# Fitting a nanobody to enoyl-CoA hydratase 1

A phenylalanine sits beside a proline in a loop of enoyl-CoA hydratase 1 from Burkholderiales, offering a binder two neighbouring nonpolar rings. Here a nanobody is varied against the site around them.

Target sequence: MRIIESLDELKGLVGQEVAVSDWTEITQHQVNLFAEATGDHQWIHVDVERAKRESPFGAPVAHGFLTLSLLPMLMEKALKMSDVKMGVNYGLNRVRFTAPVPVGSRVRARVKLLEMGLLPPLPSAPALTGAQMTWAVTFEREGQERPVCVAETISRRYS

Starting nanobody: EVQLLESGGGLVQPGGSLRLSCAASGFLSDEYVLSWVRQAPGKGPEWVSGIMLANGDTYYARSVKGRFTISRDNSKNTLYLQMNSLRAEDTAVYYCARYRVKLGSATLSVHIDYRGQGTLVTVSS

Here is the predicted structure of the unmutated complex.
Amino acid sequence: MRIIESLDELKGLVGQEVAVSDWTEITQHQVNLFAEATGDHQWIHVDVERAKRESPFGAPVAHGFLTLSLLPMLMEKALKMSDVKMGVNYGLNRVRFTAPVPVGSRVRARVKLLEMGLLPPLPSAPALTGAQMTWAVTFEREGQERPVCVAETISRRYS
Amino acid sequence: EVQLLESGGGLVQPGGSLRLSCAASGFLSDEYVLSWVRQAPGKGPEWVSGIMLANGDTYYARSVKGRFTISRDNSKNTLYLQMNSLRAEDTAVYYCARYRVKLGSATLSVHIDYRGQGTLVTVSS
């Protein structure tokens, strides 16, 4: 875990990789829950025996959006901003799902700070200093150096 | 029309090696996985190995991992399967197949859209 003590410290890291998360395993149970939550029950995600027999990946695979959805958890374990009072996952500029993630794989996120800028004060909390960060996020699969998902994300933090 | 043409099959002793080739003609794009699928007498088709055209990643069935190697010559649209340490249970007709795969959370579609006529591999003493 990397600890950033202020938005000013973070600003000094623009252009750099700020954190790399630990590996986490993608389980069939998680994939099944994600299928239930989203309604995407395609056989390649949830039909384990058919996927082992017929899939060109030799296993069931995670939904691309499941992998992306892990980012808040992976970031929270990789990076702590100790002076932040509140934060928002504001949006994404672009996402590409670049390789499949077979169930049982371990994945991690690499996060690079692309840019950072000040926000206008919030009317409801004018004393807080706000910043918007744009992150380049690369999701990796253990044993493969090529990414499984690349995303450009936008977060806002107030301190 | 896409055509897939397999060659290199034959009779080989247990422990031996063979190299299969698949000449692909027609349009190939990043959304395809080129694969080897085999069918033993009296059994259903079994996926063996695949190579993802988007990034070159390779995948293997558990039964062949460590013994078989898939590769591709991008300049000639030719797919290869190097089969080492062959066993009697590897006896099958081997097909080159093209899987259409759309990566993405909303619609992941996987199916064979073209398959060749196959090449017979017999592993017998």
């Amino acid at each position: 875990m990397r600890i950033i003590e202020s938005l000013d410290e973070l600003k000094g890291l623009v252009g750099q990789e700020v954190a790399v998360s630990d590996w986490t395993e993608i389980t069939q149970h998680q994939v099944n829950l994600f299928a239930e939550a989203t309604g995407d029950h395609q056989w390649i995600h949830v039909d384990v025996e058919r996927a082992k027999r017929e899939s060109p990946f030799g296993a069931p695979v995670a939904h691309g959006f499941l992998t992306l959805s892990l980012l808040p958890m992976l970031m929270e374990k990789a990076l702590k901003m100790s002076d932040v009072k509140m934060g928002v996952n504001y949006g994404l500029n672009r996402v590409r799902f670049t390789a499949p993630v077979p169930v049982g794989s371990r994945v991690r996120a690499r996060v690079k700070l692309l840019e950072m800028g000040l926000l206008p004060p919030l009317p409801s909390a004018p004393a807080l200093t706000g910043a918007q960060m744009t992150w380049a996020v690369t999701f990796e699969r253990e044993g493969q150096e090529r990414p499984v998902c690349v995303a450009e994300t936008i977060s806002r933090r107030y301190s | 029309e896409v055509q897939l043409l397999e060659s290199g099959g034959g009779l080989v002793q247990p422990g031996g090696s063979l190299r299969l080739s698949c000449a692909a003609s027609g349009f190939l794009s990043d959304e395809y996985v080129l694969s080897w699928v085999r069918q033993a007498p009296g059994k259903g088709p079994e996926w063996v190995s695949g190579i993802m055209l988007a990034n070159g990643d390779t995948y293997y069935a558990r039964s062949v991992k460590g013994r078989f190697t898939i590769s591709r010559d991008n300049s000639k649209n030719t797919l290869y399967l190097q089969m080492n340490s062959l066993r009697a249970e590897d006896t099958a007709v081997y097909y080159c197949a093209r899987y259409r795969v759309k990566l993405g959370s909303a619609t992941l579609s996987v199916h064979i859209d073209y398959r060749g006529q196959g090449t017979l591999v017999t592993v017998s003493s």

Numbering runs sequentially along each chain, without an antibody scheme, making that pair target P56 and F57. Every structure and binding outcome here is a prediction, with no experimental measurement behind it. Each trial makes its replacements in the running best, initially the starting nanobody.

## 1. V101I, L103A and A106S

In the binder's CDR3, V101 touches target F57, L103 rests on target A99 and P100, and A106 grazes target D40. Replacing all three is predicted to diminish binding. No reliable pose emerges, and no single replacement can be blamed.

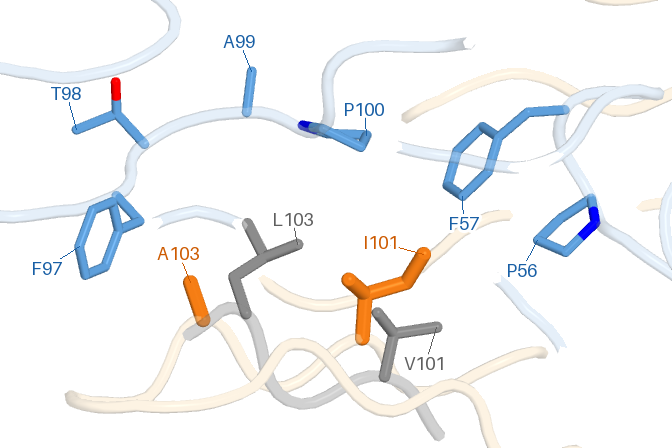
L103A and V101I near target F57, A99 and P100, with old side chains gray, new ones orange and target residues blue. The close-ups each come from a single predicted structure, whose polar contacts are dashed; the text follows the consensus of the predictions, so the two can differ.

## 2. Y59L

Binder Y59, in CDR2, lies against target F57. With leucine, the design ranks lower and cannot be placed confidently. The tyrosine's broad ring may suit the phenylalanine better than a branched chain does.

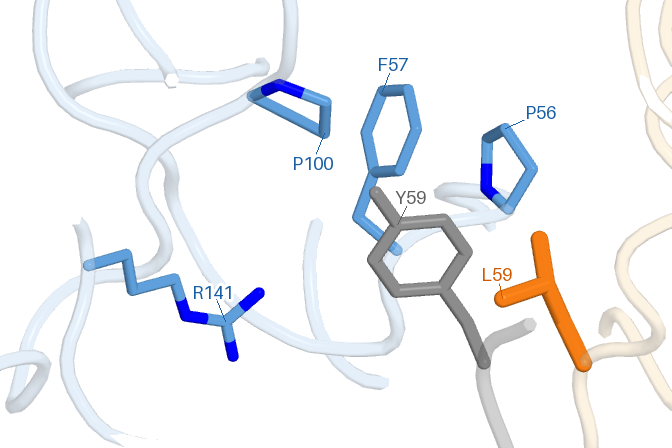
Y59L beside target P56 and F57.

## 3. N55D, L108I and I112L

Binder N55, in CDR2, contacts target R146, including through a backbone hydrogen bond. In CDR3, L108 bonds through its backbone to target Q42 and touches target I44 and H45, while I112 has no steady partner. Predicted affinity decreases. Without a dependable pose, the cause stays unresolved.

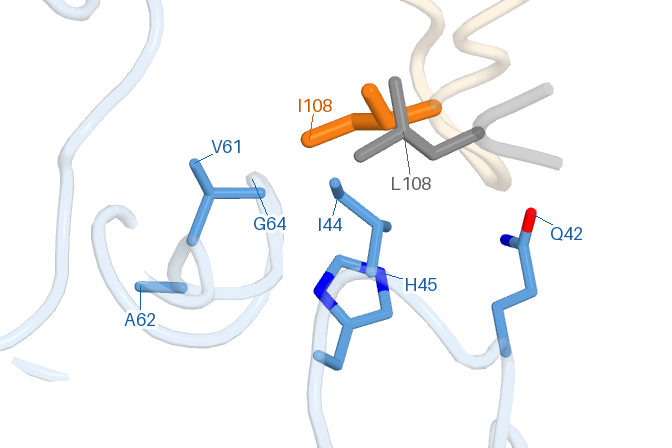
L108I near target Q42, I44 and H45.

## 4. D57E, L103F and A106G

Binder D57, in CDR2, brushes target Q144, while L103 meets target A99 and P100 and A106 grazes target D40. Together the replacements are predicted to boost binding, and all three enter the running best.

Binder E57 forms a salt bridge with target R141, F103 adds target F97, and G106 remains in faint contact. Glutamate's extra reach and phenylalanine's wider face plausibly help, though neither is tested alone.

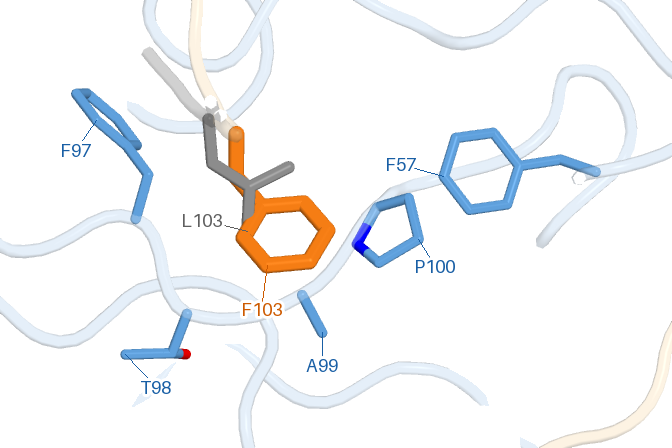
L103F beside target F97, A99 and P100.

## 5. V33W, S105K and L108Q

Binder V33, in CDR1, touches target P56 and F57. In CDR3, S105 skims target F65, and L108 engages target Q42 and I44. The variant ranks far lower, with no trustworthy pose. Crowding by tryptophan or polar groups beside nonpolar surfaces could be responsible.

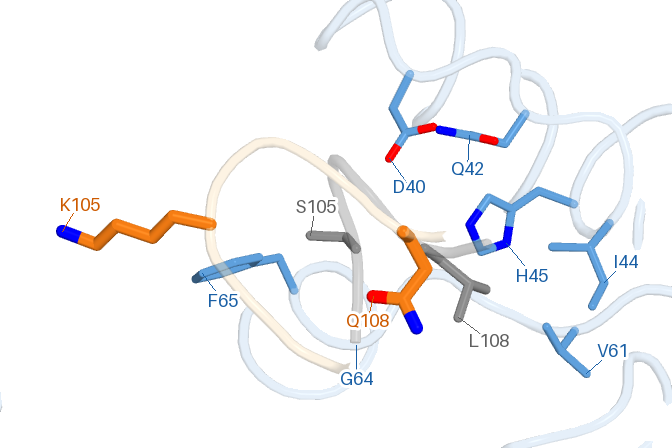
L108Q and S105K, laid onto the earlier design's pose, near target Q42, I44 and F65.

## 6. N55W

Binder N55 leans on target R146. Tryptophan is predicted to be advantageous and is carried forward.

W55 keeps that contact and reaches target A99 and P100, suggesting that its large ring covers nonpolar surface that asparagine misses. This apparently outweighs the contacts lost between binder W47, M52 and E57 and target F57, P100 and Q144, respectively.

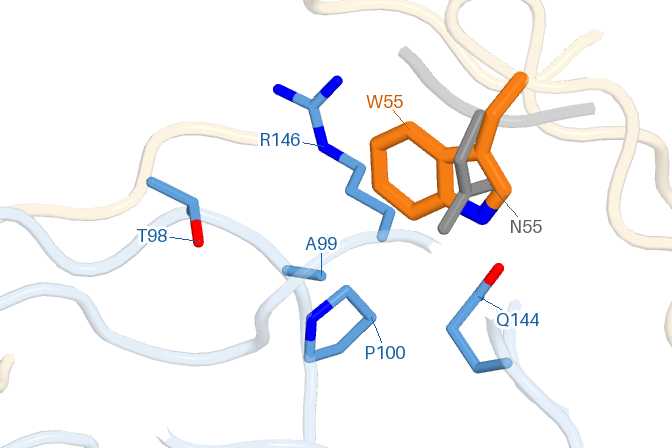
N55W near target A99, P100 and R146.

## 7. V101L

Binder V101 sits against target F57. Predicted affinity decreases with leucine, so valine stays. L101 still touches target F57, and binder W47 and M52 regain their lost contacts, so the contacts alone do not explain the decline.

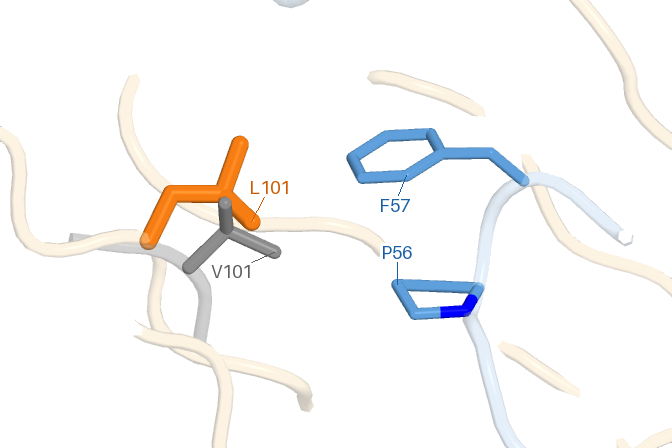
V101L beside target P56 and F57.

## 8. L108I

Binder L108 makes a backbone hydrogen bond to target Q42 and touches target I44. Isoleucine is predicted to boost binding greatly and joins the running best.

I108 keeps both interactions and adds target V61. Nearby, binder F103 gains target T98, and binder G106 forms a backbone-to-backbone hydrogen bond with target G64. Branching nearer the backbone may seat the whole loop better. Trial 3 includes this same replacement, showing how companions or a different background can hide a benefit.

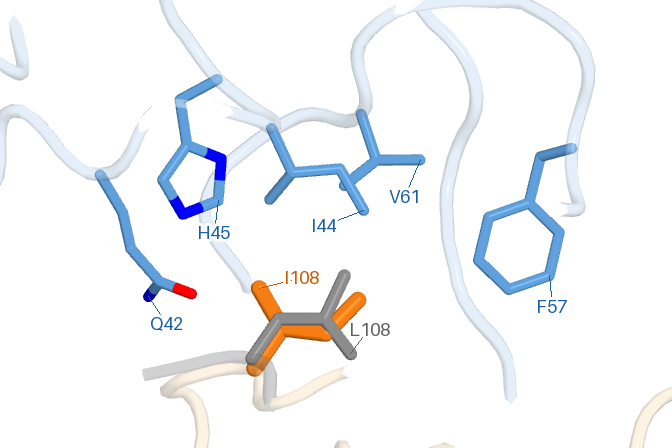
L108I near target Q42, I44 and V61.

## 9. W55D

Binder W55 covers target A99, P100 and R146, and now hydrogen-bonds to target Q144. Aspartate ranks lower. It retains only target R146, although binder M52 gains target F57 and P100. A negative charge near arginine seems a poor exchange for the ring's coverage.

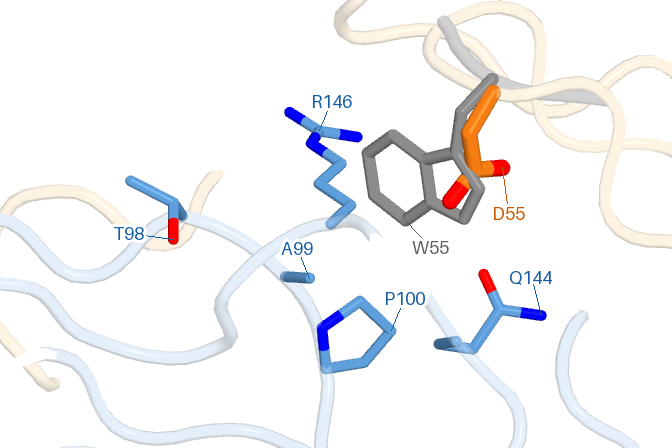
W55D near target P100, Q144 and R146.

## 10. Y59H

Binder Y59 rests on target F57. Histidine is predicted to be highly damaging, even though that contact persists and binder M52 and Y99 gain others. Taken with Y59L, this suggests that tyrosine's size and ring chemistry both matter.

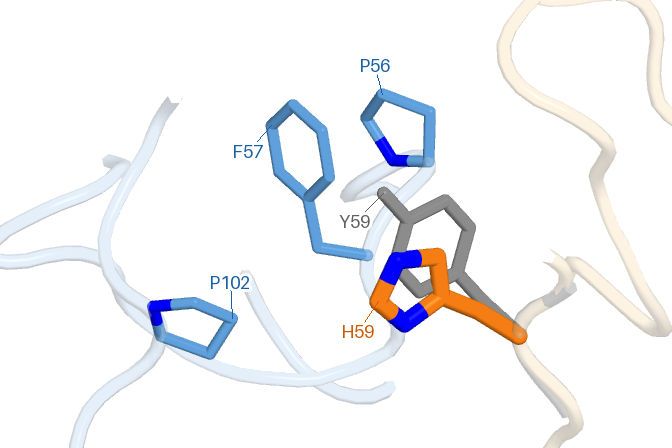
Y59H beside target P56 and F57.

## 11. Y99D

Binder Y99, in CDR3, lies against target P56. Predicted affinity decreases sharply with aspartate, and the pose becomes uncertain. Aromatic rings pair well with proline, a role that a small charged group probably cannot fill.

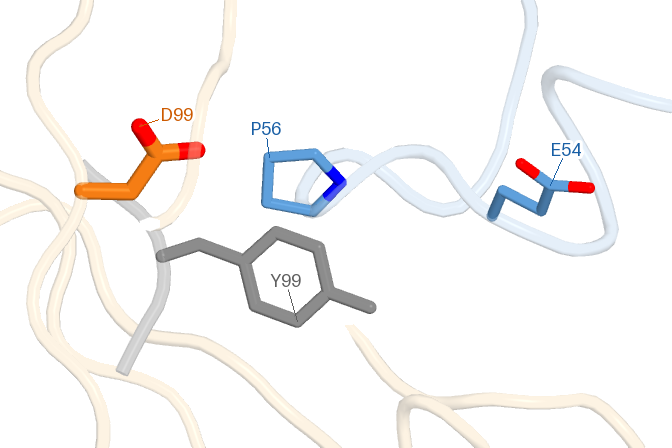
Y99D near target E54 and P56.

## 12. I108Y

Binder I108 touches target I44 and V61, with its backbone bonded to target Q42. Tyrosine is predicted to be tolerated, ranking about level, and isoleucine stays.

Y108 preserves these interactions and adds target H45, F57 and P100. There appears to be room for a ring, but wider contact brings no clear predicted gain.

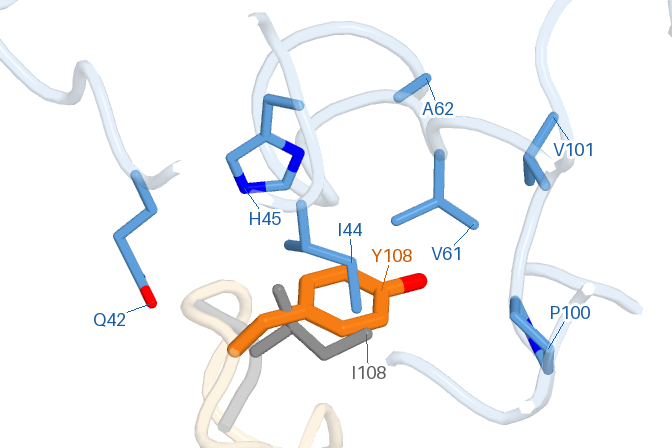
I108Y among target I44, H45, V61 and P100.

## 13. F103L, G106A and I108F

Binder F103 covers target T98, A99 and P100, G106 bonds to target G64, and I108 engages target Q42, I44 and V61. The combination ranks far lower.

The nonpolar contacts survive, and L103 adds target F97, but the hydrogen bonds to target G64 and Q42 disappear. Their loss may explain the drop, without implicating any one replacement.

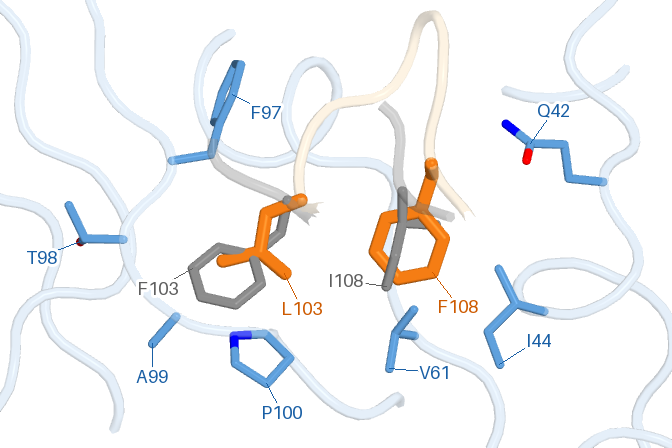
F103L and I108F near target Q42, I44, F97 and P100.

## 14. S35G

Binder S35, in CDR1, only brushes target P56. Glycine is predicted to diminish binding severely. G35 has no steady target contact, while binder M52 gains target F57 and P100. These shifts hardly explain the loss; serine may instead support the nanobody's own structure.

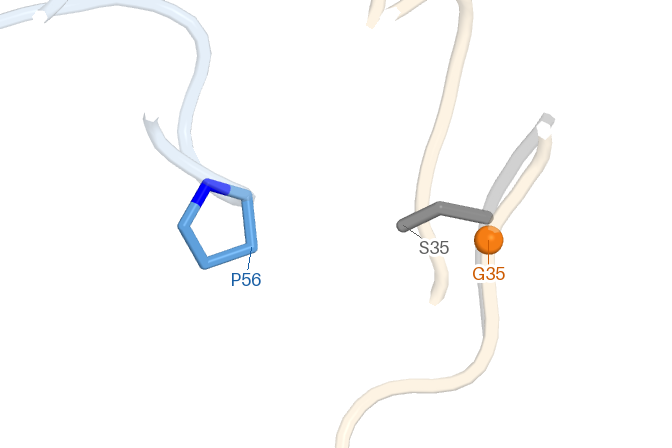
S35G beside target P56.

## 15. Y99I, S105Y and I108V

Binder Y99 meets target P56, S105 skims target F65 and F97, and I108 engages target Q42, I44 and V61. Predicted affinity decreases steeply, and no reliable pose remains. Losing the ring at binder position 99 would echo trial 11, but the other replacements may contribute.

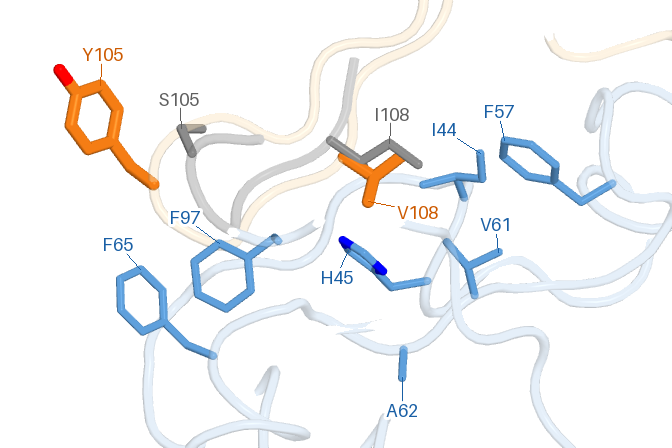
I108V and S105Y near target I44, V61, F65 and F97.

## 16. V101P, F103L and G106V

Binder V101 touches target F57, F103 spans target T98 to P100, and G106 bonds to target G64. This set is predicted to be very damaging and leaves the binder's placement uncertain. Introducing proline and removing glycine both restrict a backbone, so CDR3 may be unable to keep its shape.

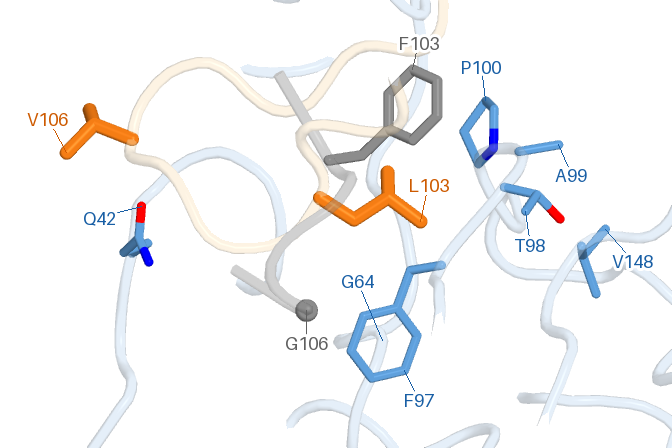
F103L and G106V near target G64, T98, A99 and P100.

## 17. V101Y

Binder V101 contacts target F57. With tyrosine, the design ranks far lower. That contact remains and binder M52 gains target F57 and P100, but binder R62 approaches the like-charged target K52. Since leucine also ranks lower, extra bulk here may shift the binder unfavorably.

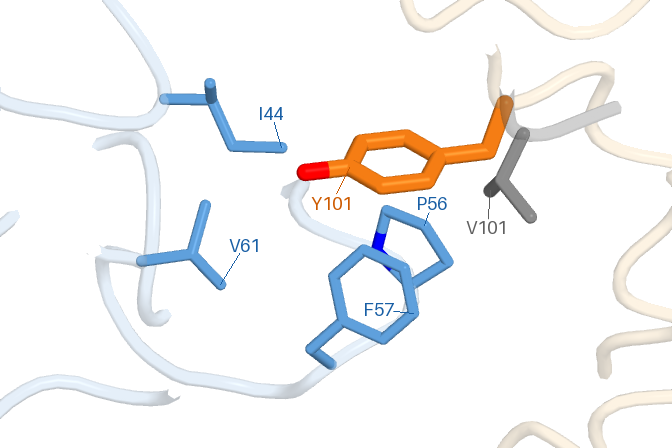
V101Y near target I44, P56 and F57.

## What this target wants from a binder

The overall best is the design from trial 8, carrying N55W, D57E, L103F, A106G and L108I. It ranks far higher than the start, and its interface is predicted with confidence.

Final nanobody: EVQLLESGGGLVQPGGSLRLSCAASGFLSDEYVLSWVRQAPGKGPEWVSGIMLAWGETYYARSVKGRFTISRDNSKNTLYLQMNSLRAEDTAVYYCARYRVKFGSGTISVHIDYRGQGTLVTVSS

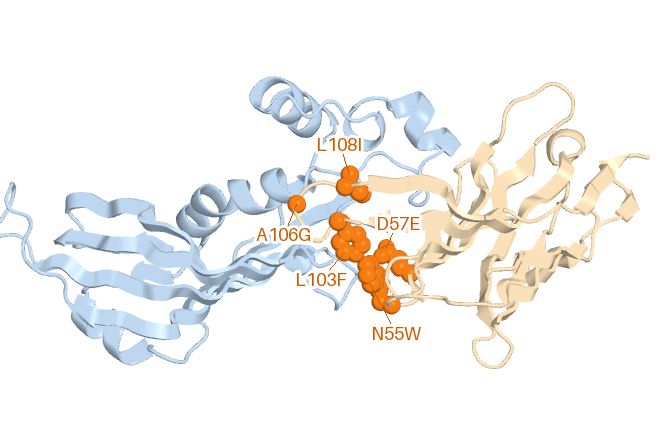
The final complex, with the target pale blue, the binder pale orange and side chains that differ from the start as orange spheres.

The predictions favor surrounding target P56 and F57 with tyrosines at binder positions 59 and 99 and a compact valine at 101. Binder V33, V110 and framework W47 also touch target P56, with W47 bonding backbone to backbone with target R53.

Over target A99 and P100, they favor tryptophan at binder position 55. Binder F103 shares that surface, E57 pairs with target R141, and G106 bonds to target G64, although these three are supported only as a group. Beside target I44 and V61, isoleucine is favored at binder position 108 and tyrosine is tolerated, both keeping the backbone bond to target Q42.

The predictions argue against aspartate at binder positions 55 or 99, leucine or histidine at 59, larger side chains at 101, glycine at 35, and combinations that break CDR3's backbone hydrogen bonds to the target. Added contacts alone do not ensure higher predicted affinity.